Mutating a minibinder against a ClpP-related head maturation protease

The target is a bacterial ClpP-related head maturation protease, possibly a single domain of it, with this sequence: MKKINVKGPIISNDDKWIYDMLEMDSTAPKDVIDALPDDDSDIEVDINSGGGLVTAGSEIYTALMNYSGKVTVNIMGMAASAASVIAMAGNPTRISPVGQIMIHNSAAGVYGDYHDQDKLSDMLKQLNEAMANAYQLKTKLPMDDLLAKMDSETYLNADQAKELGFVDEVMFTDDKIQSQIARTN

The 69-residue binder starts as: DPEFPYAIRIIADSVREALENGADNEEILEIVEPFAQMFPFTDEEKEVLVKKLRALFREVKEERRRRAQ

Co-folded model of the target and the binder:
Amino acid sequence: MKKINVKGPIISNDDKWIYDMLEMDSTAPKDVIDALPDDDSDIEVDINSGGGLVTAGSEIYTALMNYSGKVTVNIMGMAASAASVIAMAGNPTRISPVGQIMIHNSAAGVYGDYHDQDKLSDMLKQLNEAMANAYQLKTKLPMDDLLAKMDSETYLNADQAKELGFVDEVMFTDDKIQSQIARTN
Amino acid sequence: DPEFPYAIRIIADSVREALENGADNEEILEIVEPFAQMFPFTDEEKEVLVKKLRALFREVKEERRRRAQ
């Protein structure tokens, strides 16, 4: 089974060389897309990321949704912002008992006069709706509820994420833990 | 690109100053990343910059080791 890691900042392909030079964790769309098997075999995507570039996250999400094999997403620690969008591509999406999801509004800056600021404001609203589309496809929650949760910078623990439909299951069962204890004895 | 020699000099000077002041890799990233976004470096230009910055990392590391002795 192929495992793909989504760790560290979500960045553009063009920035990857900087992170590589500094030996820092990062995830660019090419890291994920080039790792997809040619044979449609099942994959696991392990996420521990605070997010990053929304458009890079959207590209990764789209690539995973287009993949014809089964995509299991595992939230190992944090899936925040752009990484939370990537997490919505799982069927199933799983979360560690100590994991979290965070959703919030996209943010950016621009140099320019008030016309440029107004254009950026409109674009950020459109980006928020794009992110919320991924959440809605997964959770079936109303769009207004999702946008409000993004607006308030919502953190969800494992049980909350499952209850609201952001994940399908919480990882590690009592049966698995008990089996490991029995083996030690 | 005729702007590349100026860009590499500015980046190298800023990185050297930051390293001499004890900057970590995240601080170095914050110096380099904006320039890379502003100037679309070719693969060859990236190689030159990486080589230059790695030499700076070694030079400052060696200097700090000597001072600690």

The site is a mostly helical stretch of the target, where acidic D14 and D15 lead into a hydrophobic patch of W17, I18, Y19, M21, L22 and the loop residue M24. Below, residues numbered 14 to 24 are the target's and all others the binder's. Every structure and binding outcome here is computed rather than measured.

The binder's second helix lies across target I18, Y19, L22 and M24, while its third helix covers W17, M21 and L22. This design is the first running best.

Consider first L29->A/E33->R, which is predicted to leave binding about the same and is not kept. In the second helix, L29 touches target I18, Y19, L22 and M24, whereas alanine reaches only Y19. Arginine turns a like-charge approach to D15 into a salt bridge, so gain and loss may cancel.

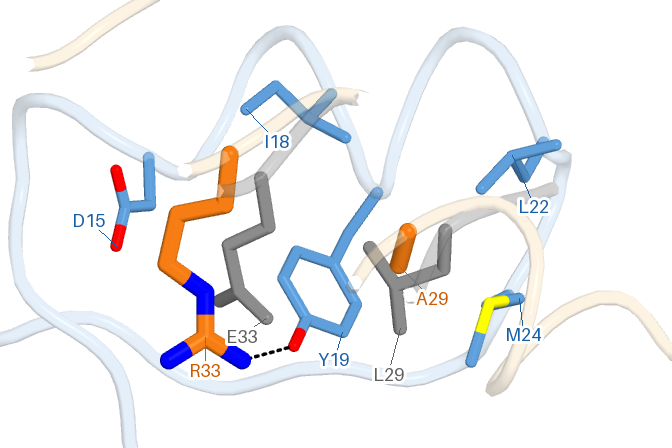
L29->A/E33->R near target D15, I18, Y19, L22 and M24, with old side chains gray, new ones orange and target residues blue. Dashes in these pictures mark polar contacts in a single prediction; the description keeps to bonds found in a majority of the models.

The prediction for V32->T/Q37->L/L49->E/V50->N is much weaker binding. Polar groups replace the side chains covering target W17, I18 and M21, and leucine cannot make Q37's hydrogen bond to D15. No reliable bound arrangement emerges, so this mismatch is only a plausible cause.

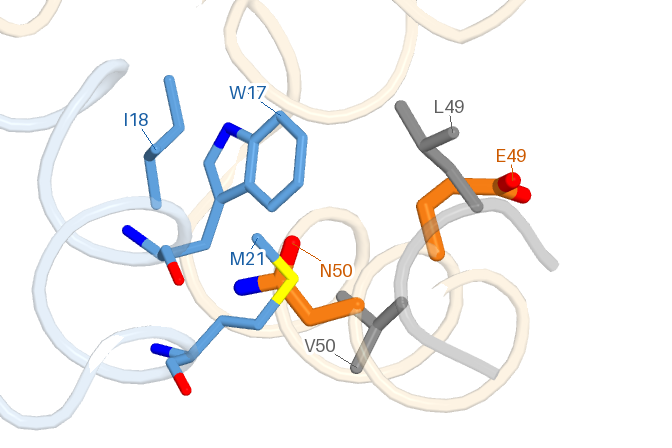
V50->N/L49->E laid onto the earlier pose, beside target W17, I18 and M21.

Modelled binding after L29->R/V32->A/E33->N is far worse than that of the running best. The binder cannot be placed with confidence, but adding charge against the hydrophobic patch while shortening the valine on target I18 probably spoils the packing.

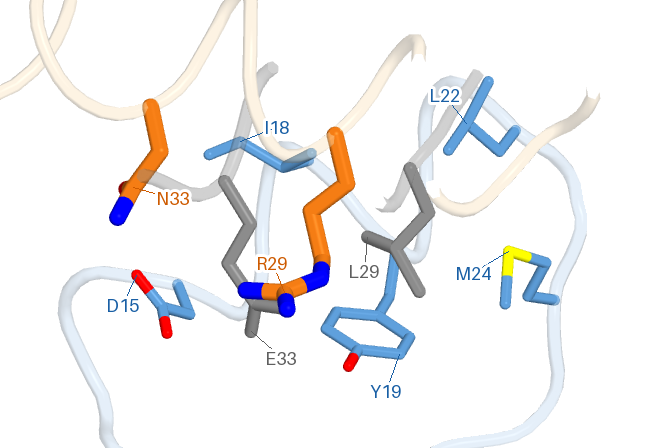
L29->R/E33->N near target D15, I18, Y19 and L22.

Next is L53->A/F57->L, a large predicted regression. In the third helix, A53 still meets target M21, but L57 gives up L22 and only grazes M21. The pose shifts: binder R54 reaches E23 and the backbone of D20, while L29, V32 and E33 leave I18. The new polar contacts apparently cannot replace the lost packing.

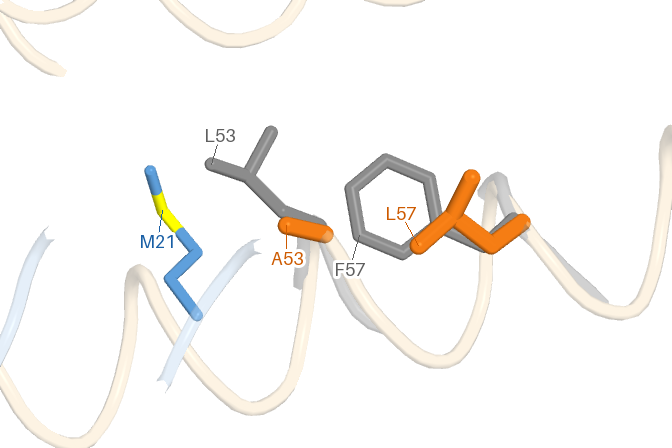
L53->A/F57->L beside target M21, with the old binder laid onto the new pose.

Consider N25->E/L29->Y/K46->T, which greatly worsens computed binding. Beforehand, N25 hydrogen-bonds to the backbone of target L22, and K46 rests on W17. Glutamate lacks asparagine's donor group, tyrosine is bulky and threonine is short, though without a dependable pose these remain suspicions.

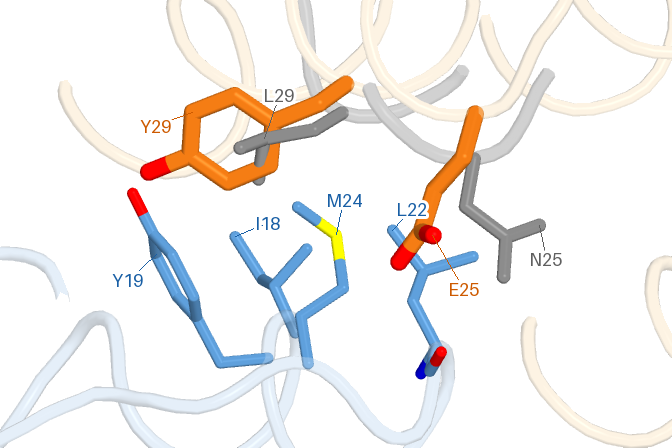
L29->Y/N25->E laid onto the earlier pose, near target I18, Y19, L22 and M24.

The expectation is that A7->L/E33->L/V50->A/R54->K strengthens binding, and it becomes the running best. L33 lies against target D15 without glutamate's negative charge. A50 keeps M21 but loses W17, K54 gains a steady contact with M21, and L7 in the first helix has no lasting target partner. Relief of repulsion is an attractive explanation, although no mutation is tested alone.

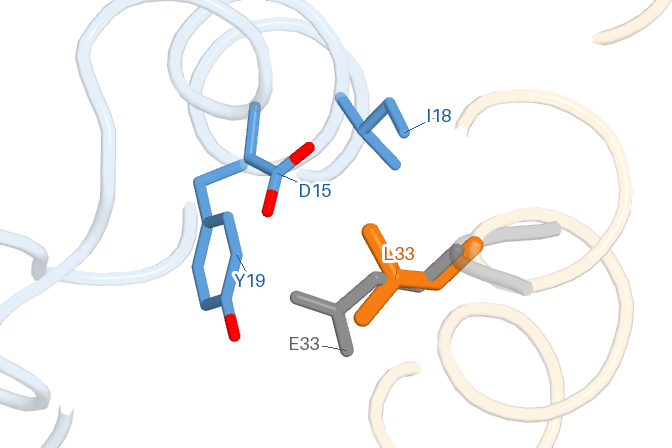
E33->L beside target D15, I18 and Y19.

Predicted binding after N25->L/L29->M/A50->L/K54->M falls far below the running best. Leucine cannot reproduce N25's hydrogen bond to target L22, and a larger residue at 50 may crowd M21. The complex is too uncertain to check either idea.

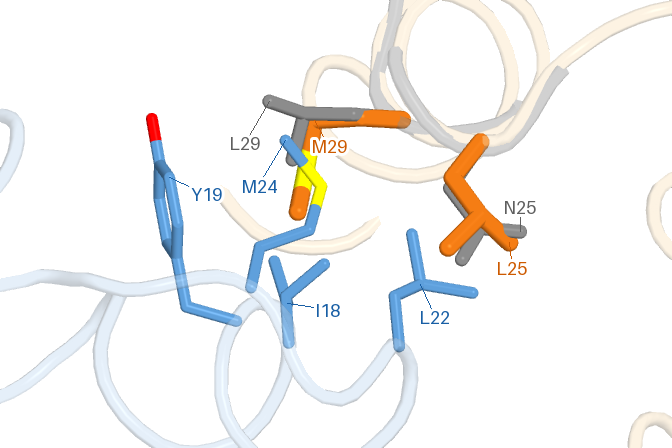
L29->M/N25->L near target I18, Y19, L22 and M24.

The next round brings N25->I/L29->I, a large computed setback. I25 touches target L22 and M24, I29 spans I18, Y19, L22 and M24, and binder A36 gains I18. Packing is therefore plentiful, but the hydrogen bond to the L22 backbone is gone. That loss, or isoleucine's branching close to the helix backbone, may be responsible.

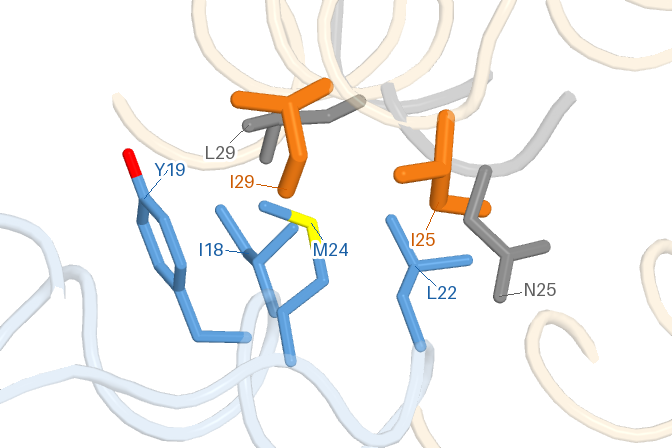
L29->I/N25->I beside target I18, Y19, L22 and M24.

Take E26->M/F41->V/L49->F, which is expected to weaken binding sharply. Position 26 still only skims target M24, and loop position 41 loses its faint touch on W17. F49 stays on W17, while contact with I18 passes from binder V32 to A36. The larger ring may nudge the helices, but these modest changes do not clearly explain the drop.

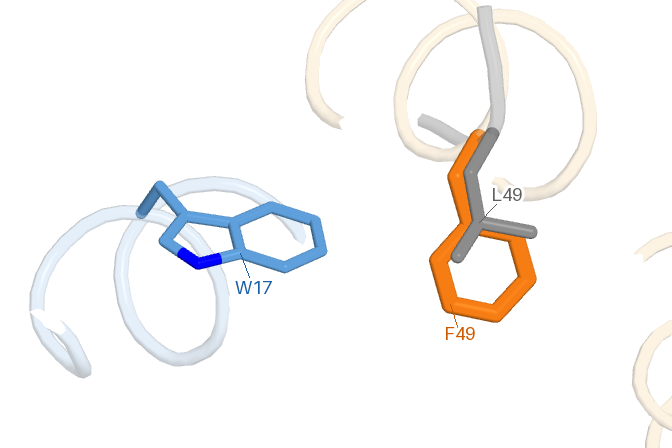
L49->F beside target W17.

The prediction is that P34->A/K46->R/K52->E strengthens binding, so all three are carried forward. In the third helix, R46 keeps lysine's contact with target W17 and adds a salt bridge to D14. This may outweigh the loss of binder Q37's hydrogen bond to D15. A34 and E52 make no steady target contact, though removing a proline could stabilize the second helix.

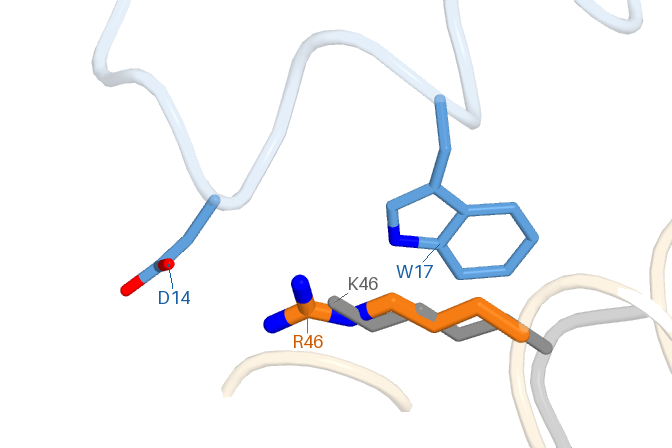
K46->R beside target D14 and W17.

Modelled binding after I8->K/Q37->H is better, making this the running best. Q37 had no steady partner, whereas H37 rests against target D15 and hydrogen-bonds to it. K8 in the first helix does not engage the target, so histidine is the likelier contributor, though the two are not separated.

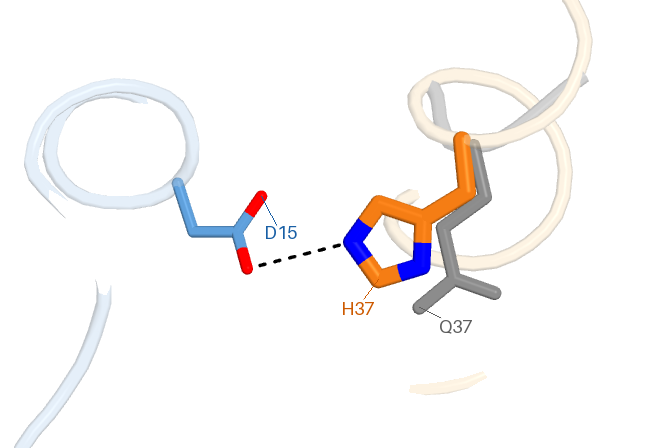
Q37->H beside target D15.

Next comes V32->P/H37->Q/L53->Y, a steep predicted decline with no trustworthy pose. Proline probably disrupts the second helix where valine meets target W17 and I18. The histidine on D15 is also removed, and tyrosine may fit poorly against M21.

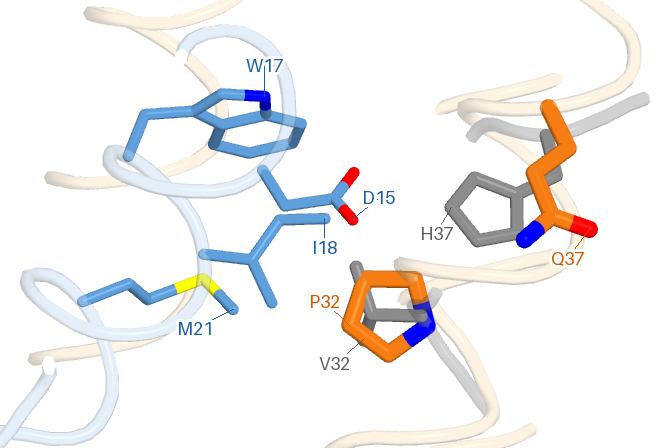
V32->P/H37->Q near target D15, W17, I18 and M21.

Consider P5->E/E47->G, which leaves computed binding about level and is not kept. These positions, in the first and third helices, have no steady target contact before or after, which probably explains the tolerance.

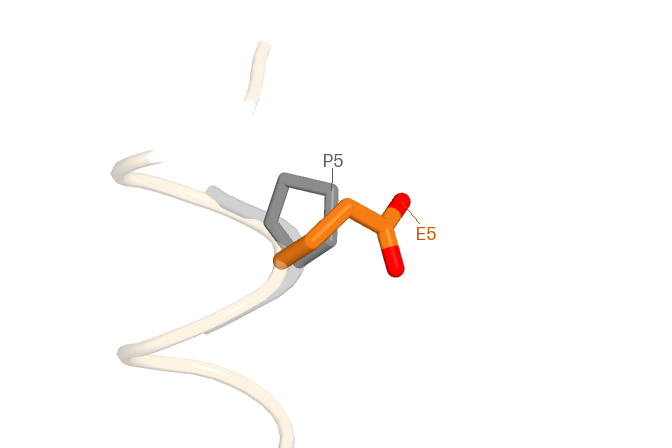
P5->E, with no target residue near enough to draw.

The expectation for L29->M/R46->Y is much weaker binding. Tyrosine cannot form arginine's salt bridge with target D14, and flexible methionine may fill leucine's place less snugly. Both are inferences, since the binder finds no convincing placement.

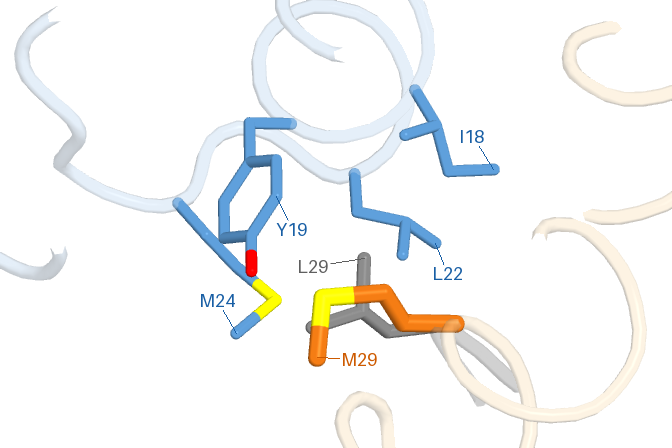
L29->M near target I18, Y19, L22 and M24.

Predicted binding after N25->Y/L29->A/A50->V/K54->I is far worse than that of the running best. Y25 touches target L22 and M24 without the backbone hydrogen bond, A29 only brushes the patch, and I54 scarcely reaches M21. V50 keeps W17 and M21, but binder R46 loses its salt bridge to D14. Since the first round tolerated A29 alongside R33, alanine alone may not account for this.

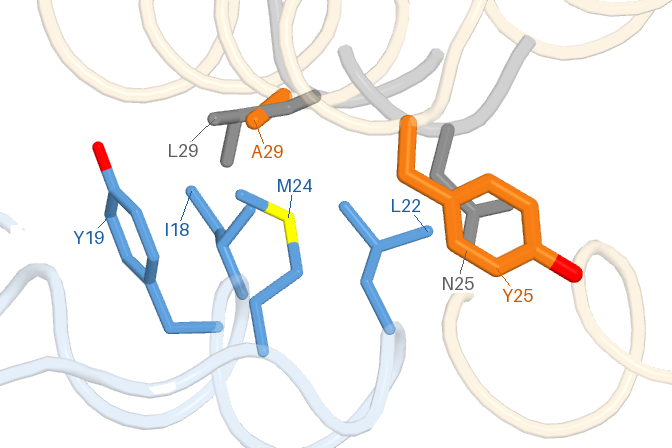
L29->A/N25->Y beside target I18, Y19, L22 and M24.

Then comes L29->M/L33->E/A50->V, a predicted regression, though a less severe one. M29 loses target M24, while E33 loses Y19 and returns a negative charge to the vicinity of D15. V50 keeps alanine's partners, so repulsion and thinner packing along the second helix seem the likelier causes.

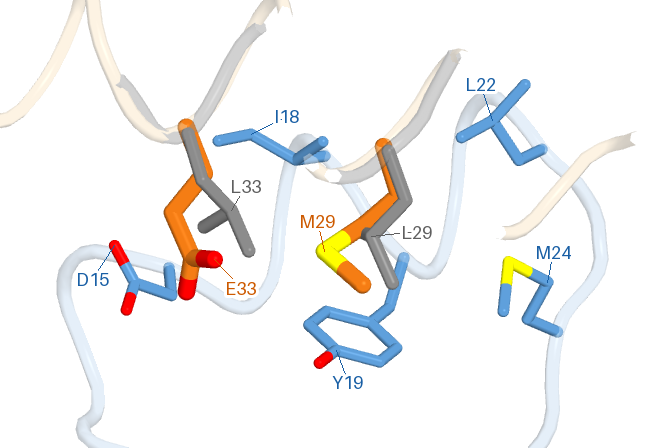
L29->M/L33->E near target D15, I18, Y19, L22 and M24.

Take L29->Y/K54->Y, which greatly weakens modelled binding. Y29 holds target I18 and Y19 but loses L22 and M24, and Y54 leaves M21 to hydrogen-bond with E23. Binder H37 also stops packing against D15, and A50 against W17, suggesting that the large rings unsettle the wider interface.

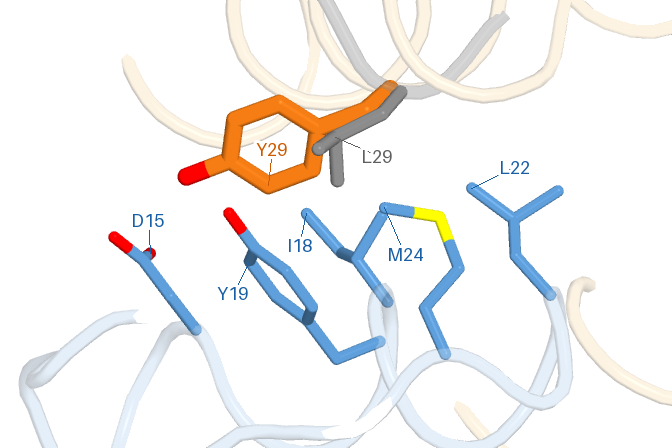
L29->Y near target I18, Y19, L22 and M24.

The prediction is that P5->E/F39->H leaves binding essentially unchanged, and the running best stands. Neither the first-helix position nor loop position 39 engages the target steadily. Binder A50 loses its contact with target W17, apparently at little cost.

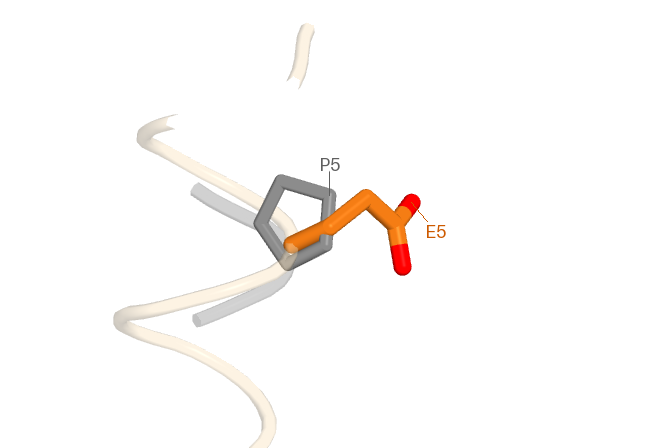
P5->E, with no target residue within drawing range.

The overall best design carries A7->L/I8->K/E33->L/P34->A/Q37->H/K46->R/V50->A/K52->E/R54->K. It has a confidently modelled interface and is predicted to bind far better than the start. Its sequence is: DPEFPYLKRIIADSVREALENGADNEEILEIVLAFAHMFPFTDEEREVLAKELKALFREVKEERRRRAQ

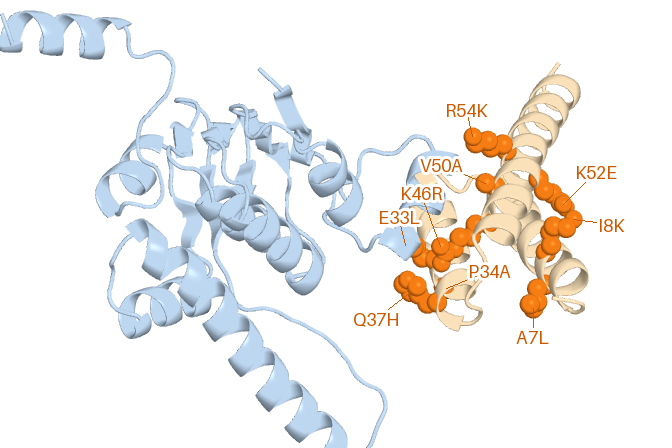
The final complex, with the target pale blue, the binder pale orange and side chains that differ from the start as orange spheres.

For this target, the predictions favor a closely fitted hydrophobic center with polar contacts at its edges. Binder I28, L29, V32 and L33 together cover target I18, Y19, L22 and M24, while L49, A50, L53, K54 and F57 cover W17, M21 and L22. At one edge they favor asparagine at 25, bonded to the L22 backbone, although every replacement there came with a change at 29. At the acidic edge they favor arginine at 46 for D14, histidine at 37 for D15, and no negative charge at 33.

The predictions disfavor combinations that put charge or bulkier rings into the center, shrink L53 and F57 together, or place proline at 32. Positions 5, 39 and 47 appear more forgiving. Because every round changes several residues, these preferences are firmer as a pattern than for any one mutation.